Biochemist: The target is an EscN/YscN/HrcN family type III secretion system ATPase from Betaproteobacteria, possibly just one domain, and the binder is an antibody Fv. Numbering runs sequentially along each chain.

Target: MSNLLSDFLSLLPGDPLLVGEVSSIADEIRIVTLPDGSTITAKGVAGVGQKVFVRGGVIHGIAPTLPIVEILV

Starting design: VH: EVKLEESGGGLVQPGGSMKLSCVASGFTSSNIRMNWVRQSPEKGLEWVAEIIDDENKAVTYYAESVKGRFTISSDKSKRSVYLQMNNLRAEDTGIYFCSLHLGFIDYWGQGTLVTVSS VL: QAVVTQESALTTSPGETVTLTCRSSTGAVTTDHGANWVQEKPDHLFTGLIGGTTRRGPGVPARFSGSLIGDKAALTITGAQTDDEAIYFCALRYSKYWVFGGGTKLTVL

Computed backbone of the complex, before any changes:
Amino acid sequence: MSNLLSDFLSLLPGDPLLVGEVSSIADEIRIVTLPDGSTITAKGVAGVGQKVFVRGGVIHGIAPTLPIVEILV
Amino acid sequence: EVKLEESGGGLVQPGGSMKLSCVASGFTSSNIRMNWVRQSPEKGLEWVAEIIDDENKAVTYYAESVKGRFTISSDKSKRSVYLQMNNLRAEDTGIYFCSLHLGFIDYWGQGTLVTVSS
Amino acid sequence: QAVVTQESALTTSPGETVTLTCRSSTGAVTTDHGANWVQEKPDHLFTGLIGGTTRRGPGVPARFSGSLIGDKAALTITGAQTDDEAIYFCALRYSKYWVFGGGTKLTVL
């Protein structure tokens, strides 16, 4: 008999994958500002101004930044 | 509108104790990153302590001049941060401000005066 | 412990561009120092202007900008106004602590 409680819990949503910008560094902690202006904390390596993916309080990677190209016509 | 209000300052003798409070409002984040900063004529602005309180953990940092004497703590349900100050000295005299990091900048309160004098 | 140094005073005129600097005793200021700029007006009214070296807070006039210039953090006021007369502090992050500069008194005549 498998664990019916465990099976039910596996249907619950996990931690969301968030995208934000590192606004500050405190030792190993990064303060990440989300698009709505709120902040979260995350552990990992990233510099101030870098956009990052965060899930479960951990930086999972640097989000790509698309270049801005202005076309003069 | 983000608002911060410090309280608990006053006159205290050297060696005494005092507890400051800061209540923050006007934002929706449950995560708290707050600082205590003090201002005096002799030293200008001096960072005192920081708390980063996220989910089930809190990380604190202290200026060397207050380490072992001051304790920063928070109560997220009250959106409050506290500074317990023990073994106060004359050089601890100043106006104490709390600040909240939200978005990219810090928001400041109006300060509370602490005077340590015989 | 690190020391953060600012000009003690600067004088400018309305409409002029003025740049305030923030120097670290440990070497070049980088984006990871997360330079913060705070304005003080009478009586002890502090307003955060810039964080993360370059990021302007909500409602902060666009004439205020933050940058790195050479080895220093800088606050530039483009088109200074008489209402900009104030004391400006920078703060730099060093891993586990912040250090404030001594502040720059800006006079606008």

How does the antibody sit?

Structural biologist: Every structure and binding outcome here is computed, not measured. The antibody lies mostly across the target's strands. The heavy chain meets target Ser23, Ser24, Ile29, Ile31, Thr33, Gly37, Thr39 and Thr41, while the light chain reaches target Glu21, Ile25 to Asp27, and Val48. This design is our first reference.

Biochemist: Light Asp32, in CDR-L1, rests against target Ile25 and hydrogen-bonds to the backbone of target Val48. How would you characterise p.Asp32Ile?

Structural biologist: Predicted binding is impaired. Isoleucine only grazes target Ile25, Ala46 and Gly47, and its side chain cannot hydrogen-bond, which probably explains the loss.

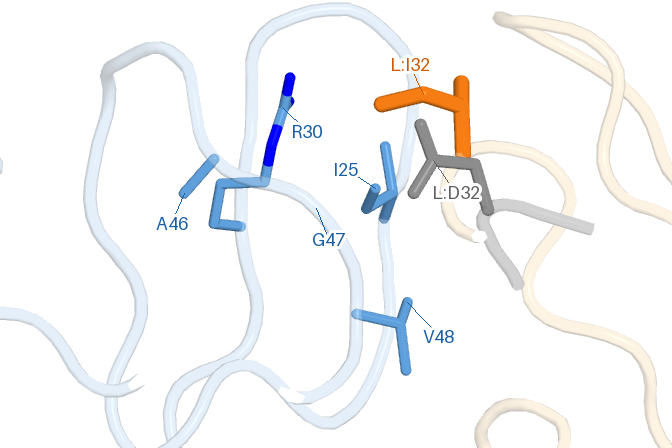
Light p.Asp32Ile near target Ile25 and Val48, with the old side chain gray, the new one orange and target residues blue. Each close-up shows one of several predicted models, with close polar atoms joined by dashes; a bond that most other predictions lack is treated as absent in the text.

Biochemist: Light Arg93, in CDR-L3, lies against target Ala26. With p.Arg93Leu, is the complex more or less stable?

Structural biologist: Less stable, by prediction, and the mutant has no reliable placement. That modest contact doesn't explain why arginine matters.

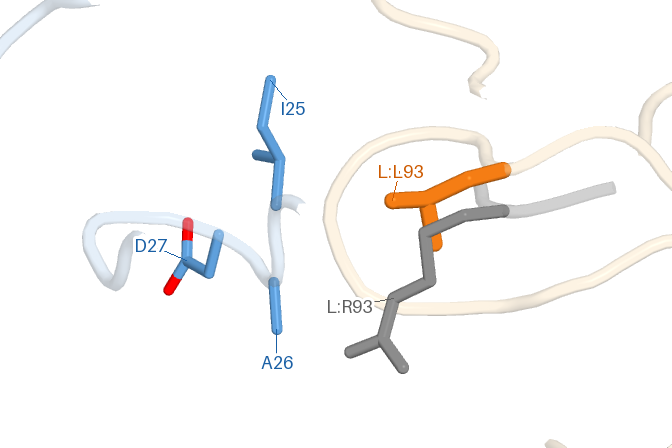
Light p.Arg93Leu beside target Ile25, Ala26 and Asp27.

Biochemist: The backbone of heavy Gly103, in CDR-H3, hydrogen-bonds to target Ser23, Thr33 and the Gly37 backbone. Is p.Gly103Thr tolerated without loss of affinity?

Structural biologist: Yes, with predicted affinity about unchanged, so the reference stays. Threonine bonds only to the target Gly37 backbone. Heavy Tyr61 gains target Ala26, while heavy Val59 and His101 lose target Ile29 and Ser23, respectively. Glycine's other bonds seem dispensable.

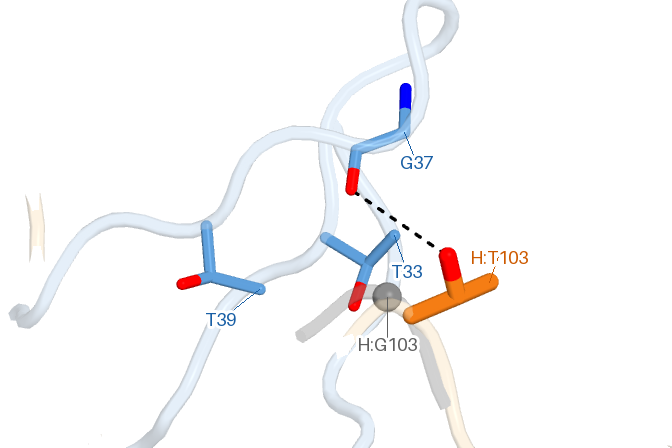
Heavy p.Gly103Thr with target Thr33, Gly37 and Thr39.

Biochemist: Heavy Leu102 just brushes target Gly37, Ser38 and Thr39. How does p.Leu102Lys alter the interaction?

Structural biologist: It leaves the modelled interaction essentially unaltered and isn't adopted. Lysine likewise skims target Gly37 and Thr39, so in this setting the position apparently contributes little.

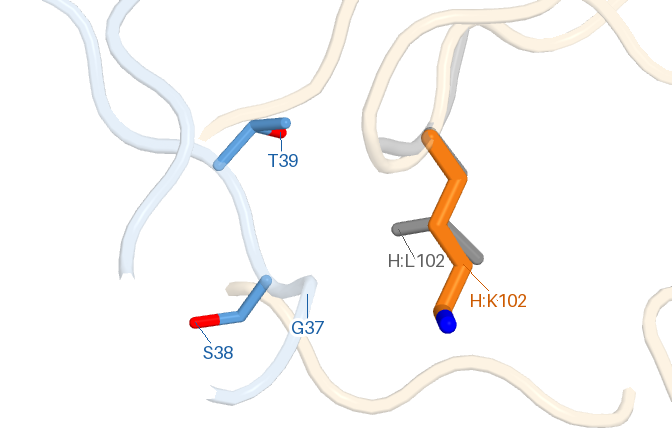
Heavy p.Leu102Lys near target Gly37, Ser38 and Thr39.

Biochemist: Light Arg55, in CDR-L2, forms a salt bridge with target Glu21. What is the outcome of p.Arg55Tyr?

Structural biologist: Binding is predicted to suffer, and the pose becomes uncertain. Neutral tyrosine cannot replace the charge pairing, which is the likely cause.

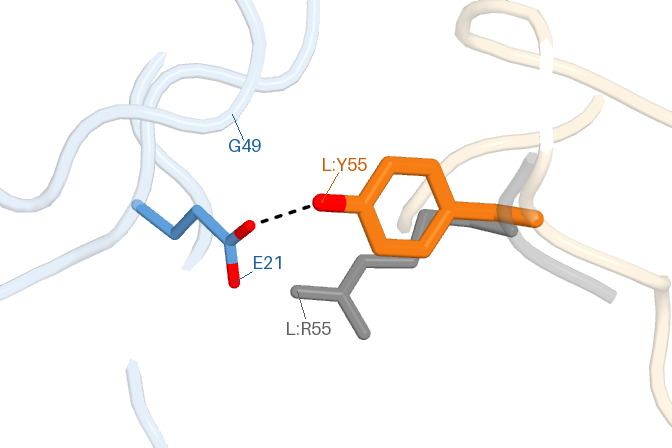
Light p.Arg55Tyr with target Glu21 and Gly49.

Biochemist: Back to light Asp32, with its contacts to target Ile25 and Val48. Would p.Asp32Trp make the complex more or less stable?

Structural biologist: Less stable in the model. Tryptophan covers target Ile25 and Val45 to Gly47, and heavy Ile52 and His101 gain contacts, although heavy Asp54 loses its packing against target Thr41. The extra surface apparently cannot repay the missing bond to target Val48.

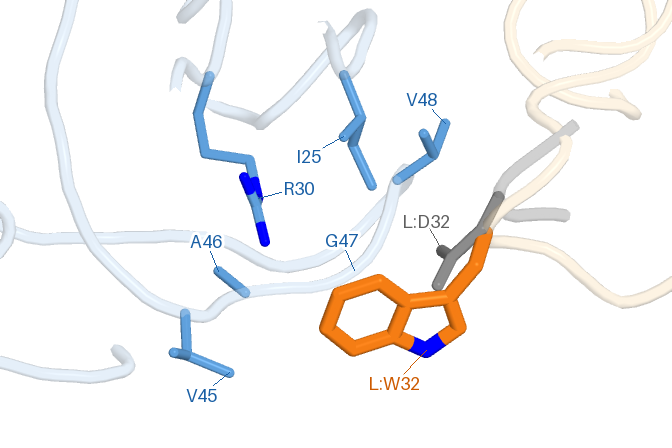
Light p.Asp32Trp among target Ile25, Val45, Ala46, Gly47 and Val48.

Biochemist: Heavy Arg33, in CDR-H1, hydrogen-bonds to target Ser24 and leans on target Ile31. Is p.Arg33Asp tolerated?

Structural biologist: No, predicted affinity is lost, and no dependable pose emerges. A short, charged side chain is probably poor cover for the hydrophobic target Ile31.

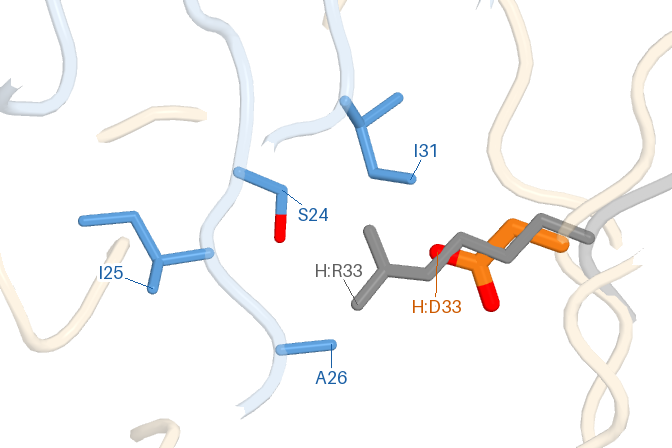
Heavy p.Arg33Asp laid onto the reference pose, near target Ser24 and Ile31.

Biochemist: Heavy Asn31, in the same loop, hydrogen-bonds to the backbone of target Thr39. What does p.Asn31Tyr do to the interaction?

Structural biologist: The computed interaction is diminished, and the mutant cannot be placed with confidence. A compact amide suits an exposed backbone group, whereas tyrosine may be too long to make that bond.

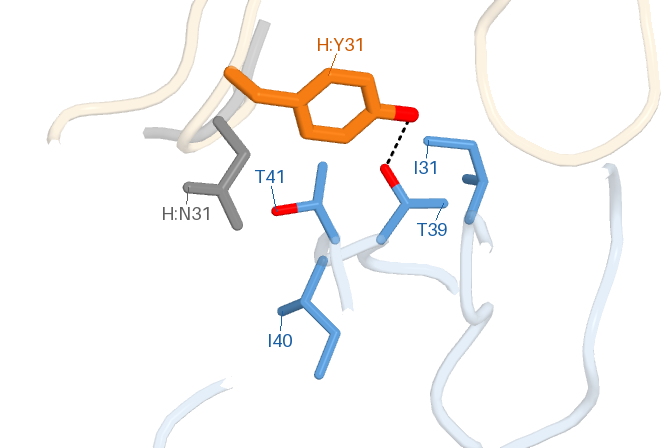
Heavy p.Asn31Tyr with target Ile31, Thr39, Ile40 and Thr41.

Biochemist: Heavy Gly103 again, its backbone bonded to target Ser23, Thr33 and Gly37. How would you characterise p.Gly103Arg?

Structural biologist: Predicted binding improves, and this mutant becomes the reference. Arginine keeps the backbone-to-backbone bond with target Gly37 and also settles against that residue. Like threonine, it gives up the other bonds, so the added packing may make the difference. No salt bridge appears.

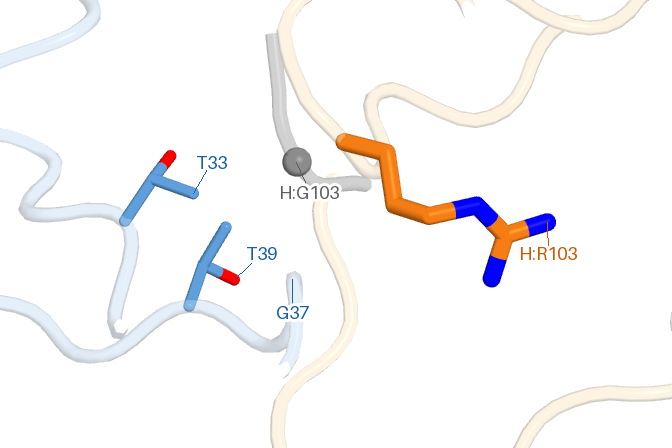
Heavy p.Gly103Arg with target Thr33, Gly37 and Thr39.

Biochemist: Neighbouring heavy Phe104 sits against target Glu21, Ser23 and Thr33. Is the complex more or less stable with p.Phe104Met?

Structural biologist: It is expected to be less stable. Methionine retains target Ser23 and Thr33 but misses Glu21, and heavy Ser29 loses contact with target Ser38. A broad, rigid ring probably covers this patch better than a flexible chain.

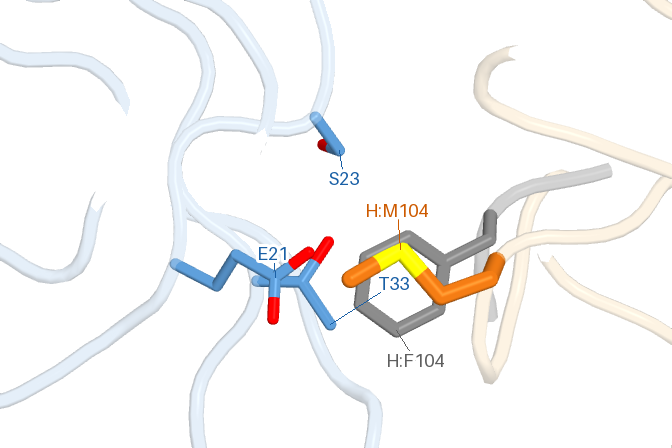
Heavy p.Phe104Met against target Glu21, Ser23 and Thr33.

Biochemist: Heavy Asp54, in CDR-H2, hydrogen-bonds to target Thr41. Is p.Asp54Met tolerated without loss of affinity?

Structural biologist: No, predicted affinity falls sharply, leaving no trustworthy pose. Methionine is a poor hydrogen-bond partner, so it probably forfeits that anchor while adding bulk.

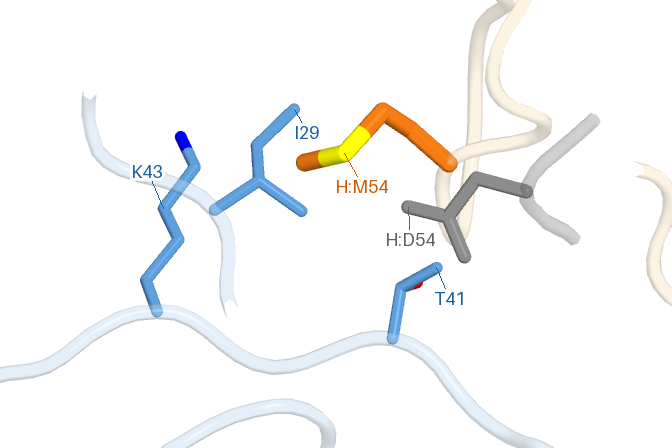
Heavy p.Asp54Met near target Ile29, Thr41 and Lys43.

Biochemist: In the current reference, heavy Leu102 rests on target Gly37. How does p.Leu102Lys alter the interaction now?

Structural biologist: The modelled interaction is greatly diminished, and the placement is unreliable. This mutation was neutral beside glycine, so heavy Arg103 changes its effect. Leucine's closer contact may now matter, or the adjacent positive charges may unsettle the loop.

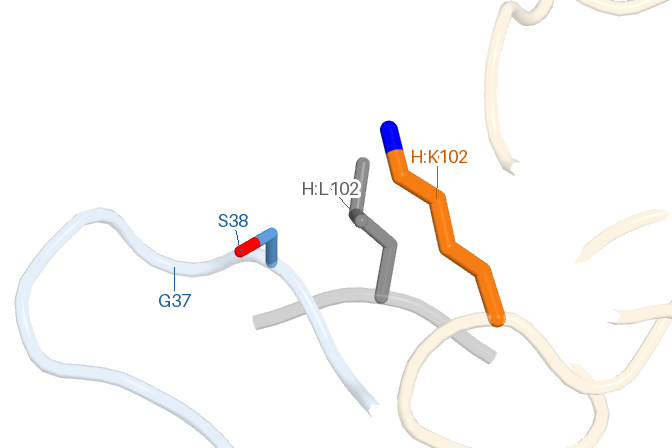
Heavy p.Leu102Lys beside target Gly37 and Ser38.

Biochemist: Heavy Arg33 still bonds to target Ser24 and touches target Ile31. What is the outcome of p.Arg33Phe?

Structural biologist: Improved binding is predicted, making this the new reference. The ring spreads over target Ile31, Thr39, Ile40 and Thr41, although the Ser24 bond goes and heavy Ser29 leaves target Ser38. Taken with the aspartate mutant, this suggests that nonpolar coverage matters more here than charge.

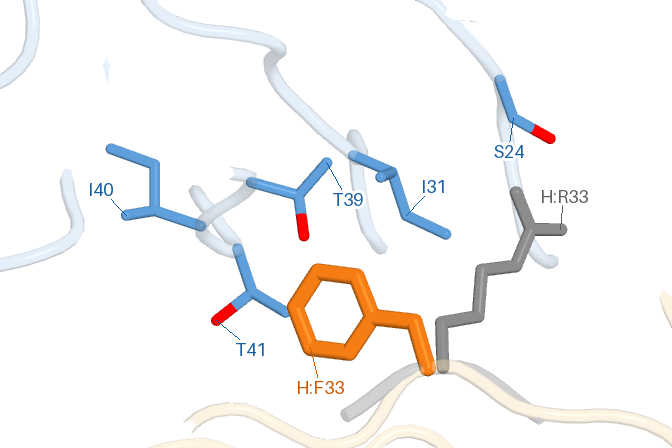
Heavy p.Arg33Phe with target Ser24, Ile31, Thr39, Ile40 and Thr41.

Biochemist: Light Asp32 still holds target Ile25 and the Val48 backbone. On this reference, does p.Asp32Ile make the complex more or less stable?

Structural biologist: Less stable again, according to the prediction. Isoleucine makes only glancing contacts. Heavy His101 and light Thr31 gain some packing, but heavy Phe33 and Ile52 lose some, and heavy Arg103 loses its bond to target Gly37. The missing bond to target Val48 remains the common thread.

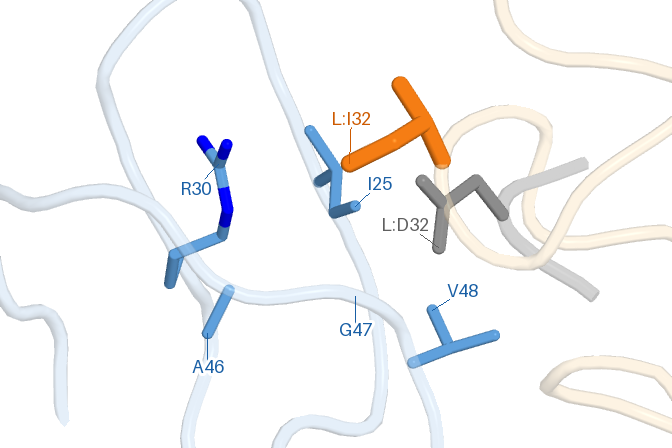
Light p.Asp32Ile near target Ile25, Arg30, Ala46, Gly47 and Val48.

Biochemist: Heavy Lys57, in CDR-H2, started out near target Lys43 and now has no persistent target contact. Is p.Lys57Ala tolerated?

Structural biologist: Yes, and predicted affinity even improves, so the mutation is carried into the reference. Alanine tucks against target Thr41, heavy Asn56 reaches target Gly57, and the heavy His101 backbone bonds to target Thr39. Removing a long side chain, and possibly some charge repulsion, may allow a closer fit.

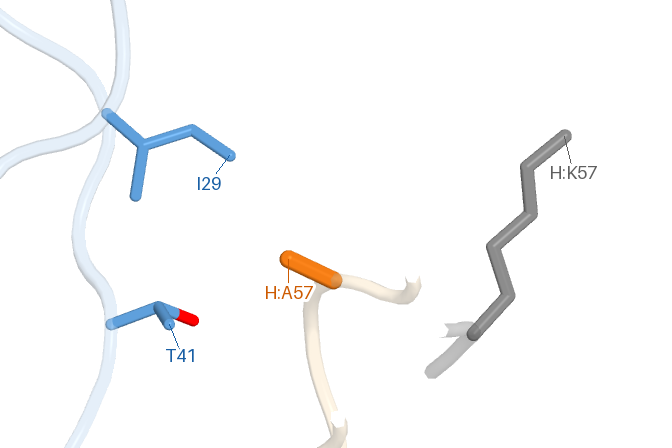
Heavy p.Lys57Ala near target Ile29 and Thr41, with the previous binder laid onto the new pose.

Biochemist: Light Arg93 still lies against target Ala26. How does p.Arg93Phe alter the interaction?

Structural biologist: The predicted interaction is much diminished, with no credible pose. Both nonpolar replacements fare badly, hinting that arginine's charge or polar tip matters, but the contacts don't show how.

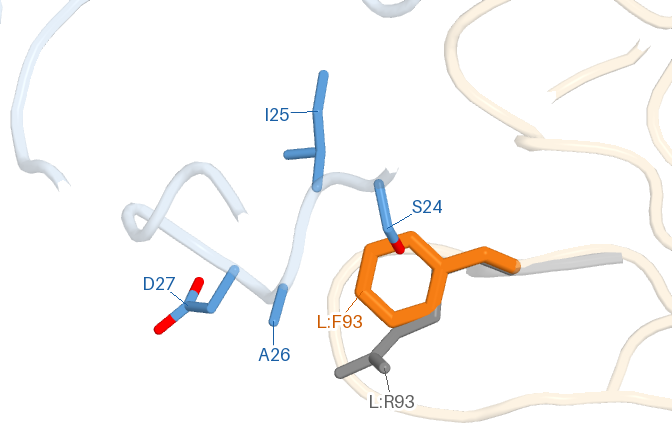
Light p.Arg93Phe laid onto the reference pose, beside target Ser24 to Asp27.

Biochemist: Heavy Asp54 now nestles against target Thr41, bonding to both its side chain and its backbone. How would you characterise p.Asp54Pro?

Structural biologist: Modelled binding is impaired. Proline still touches target Thr41, but without hydrogen bonds. Heavy Ser29 regains target Ser38, while the contacts that arrived with heavy Ala57 disappear. As with methionine, nonpolar contact seems a poor substitute for the carboxylate.

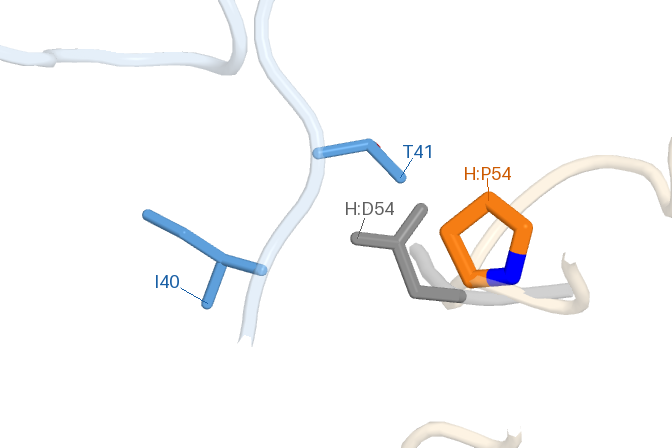
Heavy p.Asp54Pro with target Ile40 and Thr41.

Biochemist: Light Gly52, in CDR-L2, is only just in contact with target Ser23 and Val48. With p.Gly52Tyr, is the complex more or less stable?

Structural biologist: Far less stable, by prediction. Tyrosine bonds to target Ser23 and presses against Ser23 and Ser24, and heavy Asn56 and light Thr31 gain contacts. However, heavy His101 loses its bonds to target Ser23 and Thr39, and heavy Ile52 loses target Ile31. The ring probably crowds a space that the heavy chain relies on.

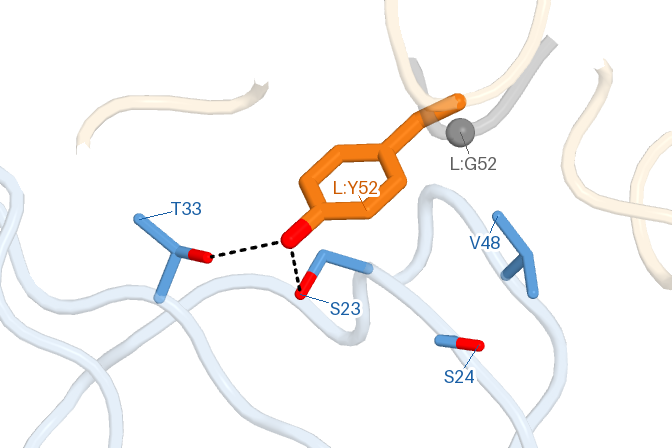
Light p.Gly52Tyr among target Ser23, Ser24, Thr33 and Val48.

Biochemist: Which design is best overall?

Structural biologist: The one combining heavy p.Gly103Arg, p.Arg33Phe and p.Lys57Ala with the original light chain. Its interface is confidently modelled, and it is predicted to bind far better than the start.

Final design: VH: EVKLEESGGGLVQPGGSMKLSCVASGFTSSNIFMNWVRQSPEKGLEWVAEIIDDENAAVTYYAESVKGRFTISSDKSKRSVYLQMNNLRAEDTGIYFCSLHLRFIDYWGQGTLVTVSS VL: QAVVTQESALTTSPGETVTLTCRSSTGAVTTDHGANWVQEKPDHLFTGLIGGTTRRGPGVPARFSGSLIGDKAALTITGAQTDDEAIYFCALRYSKYWVFGGGTKLTVL

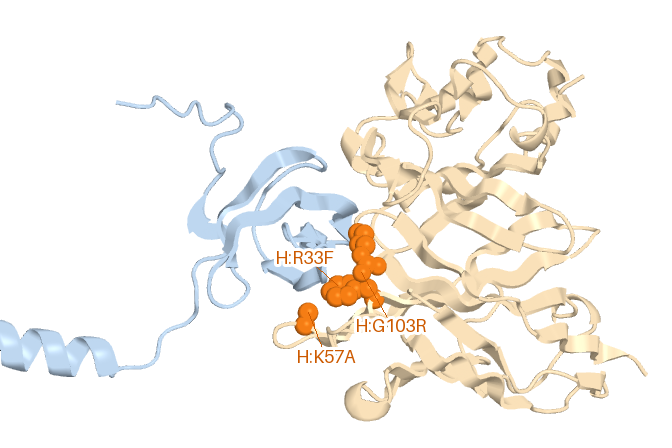
The whole final complex, with the target pale blue, the binder pale orange and side chains that differ from the start as orange spheres.

Biochemist: What does this target want from a binder?

Structural biologist: The predictions favor aromatic rings at heavy 33, over target Ile31 and Thr39 to Thr41, and at heavy 104, over target Glu21, Ser23 and Thr33. They favor compact hydrogen-bonding side chains at heavy Asn31, heavy Asp54 and light Asp32, facing target Thr39, Thr41 and Val48, respectively. Arginine is preferred at heavy 103 against target Gly37, at light 55 opposite target Glu21 and, for less clear reasons, at light 93. Small residues suit heavy 57 and light 52.

They disfavor trading those polar anchors for hydrophobic bulk, placing aspartate at heavy 33, putting lysine at heavy 102 beside heavy Arg103, and crowding heavy His101 away from target Ser23.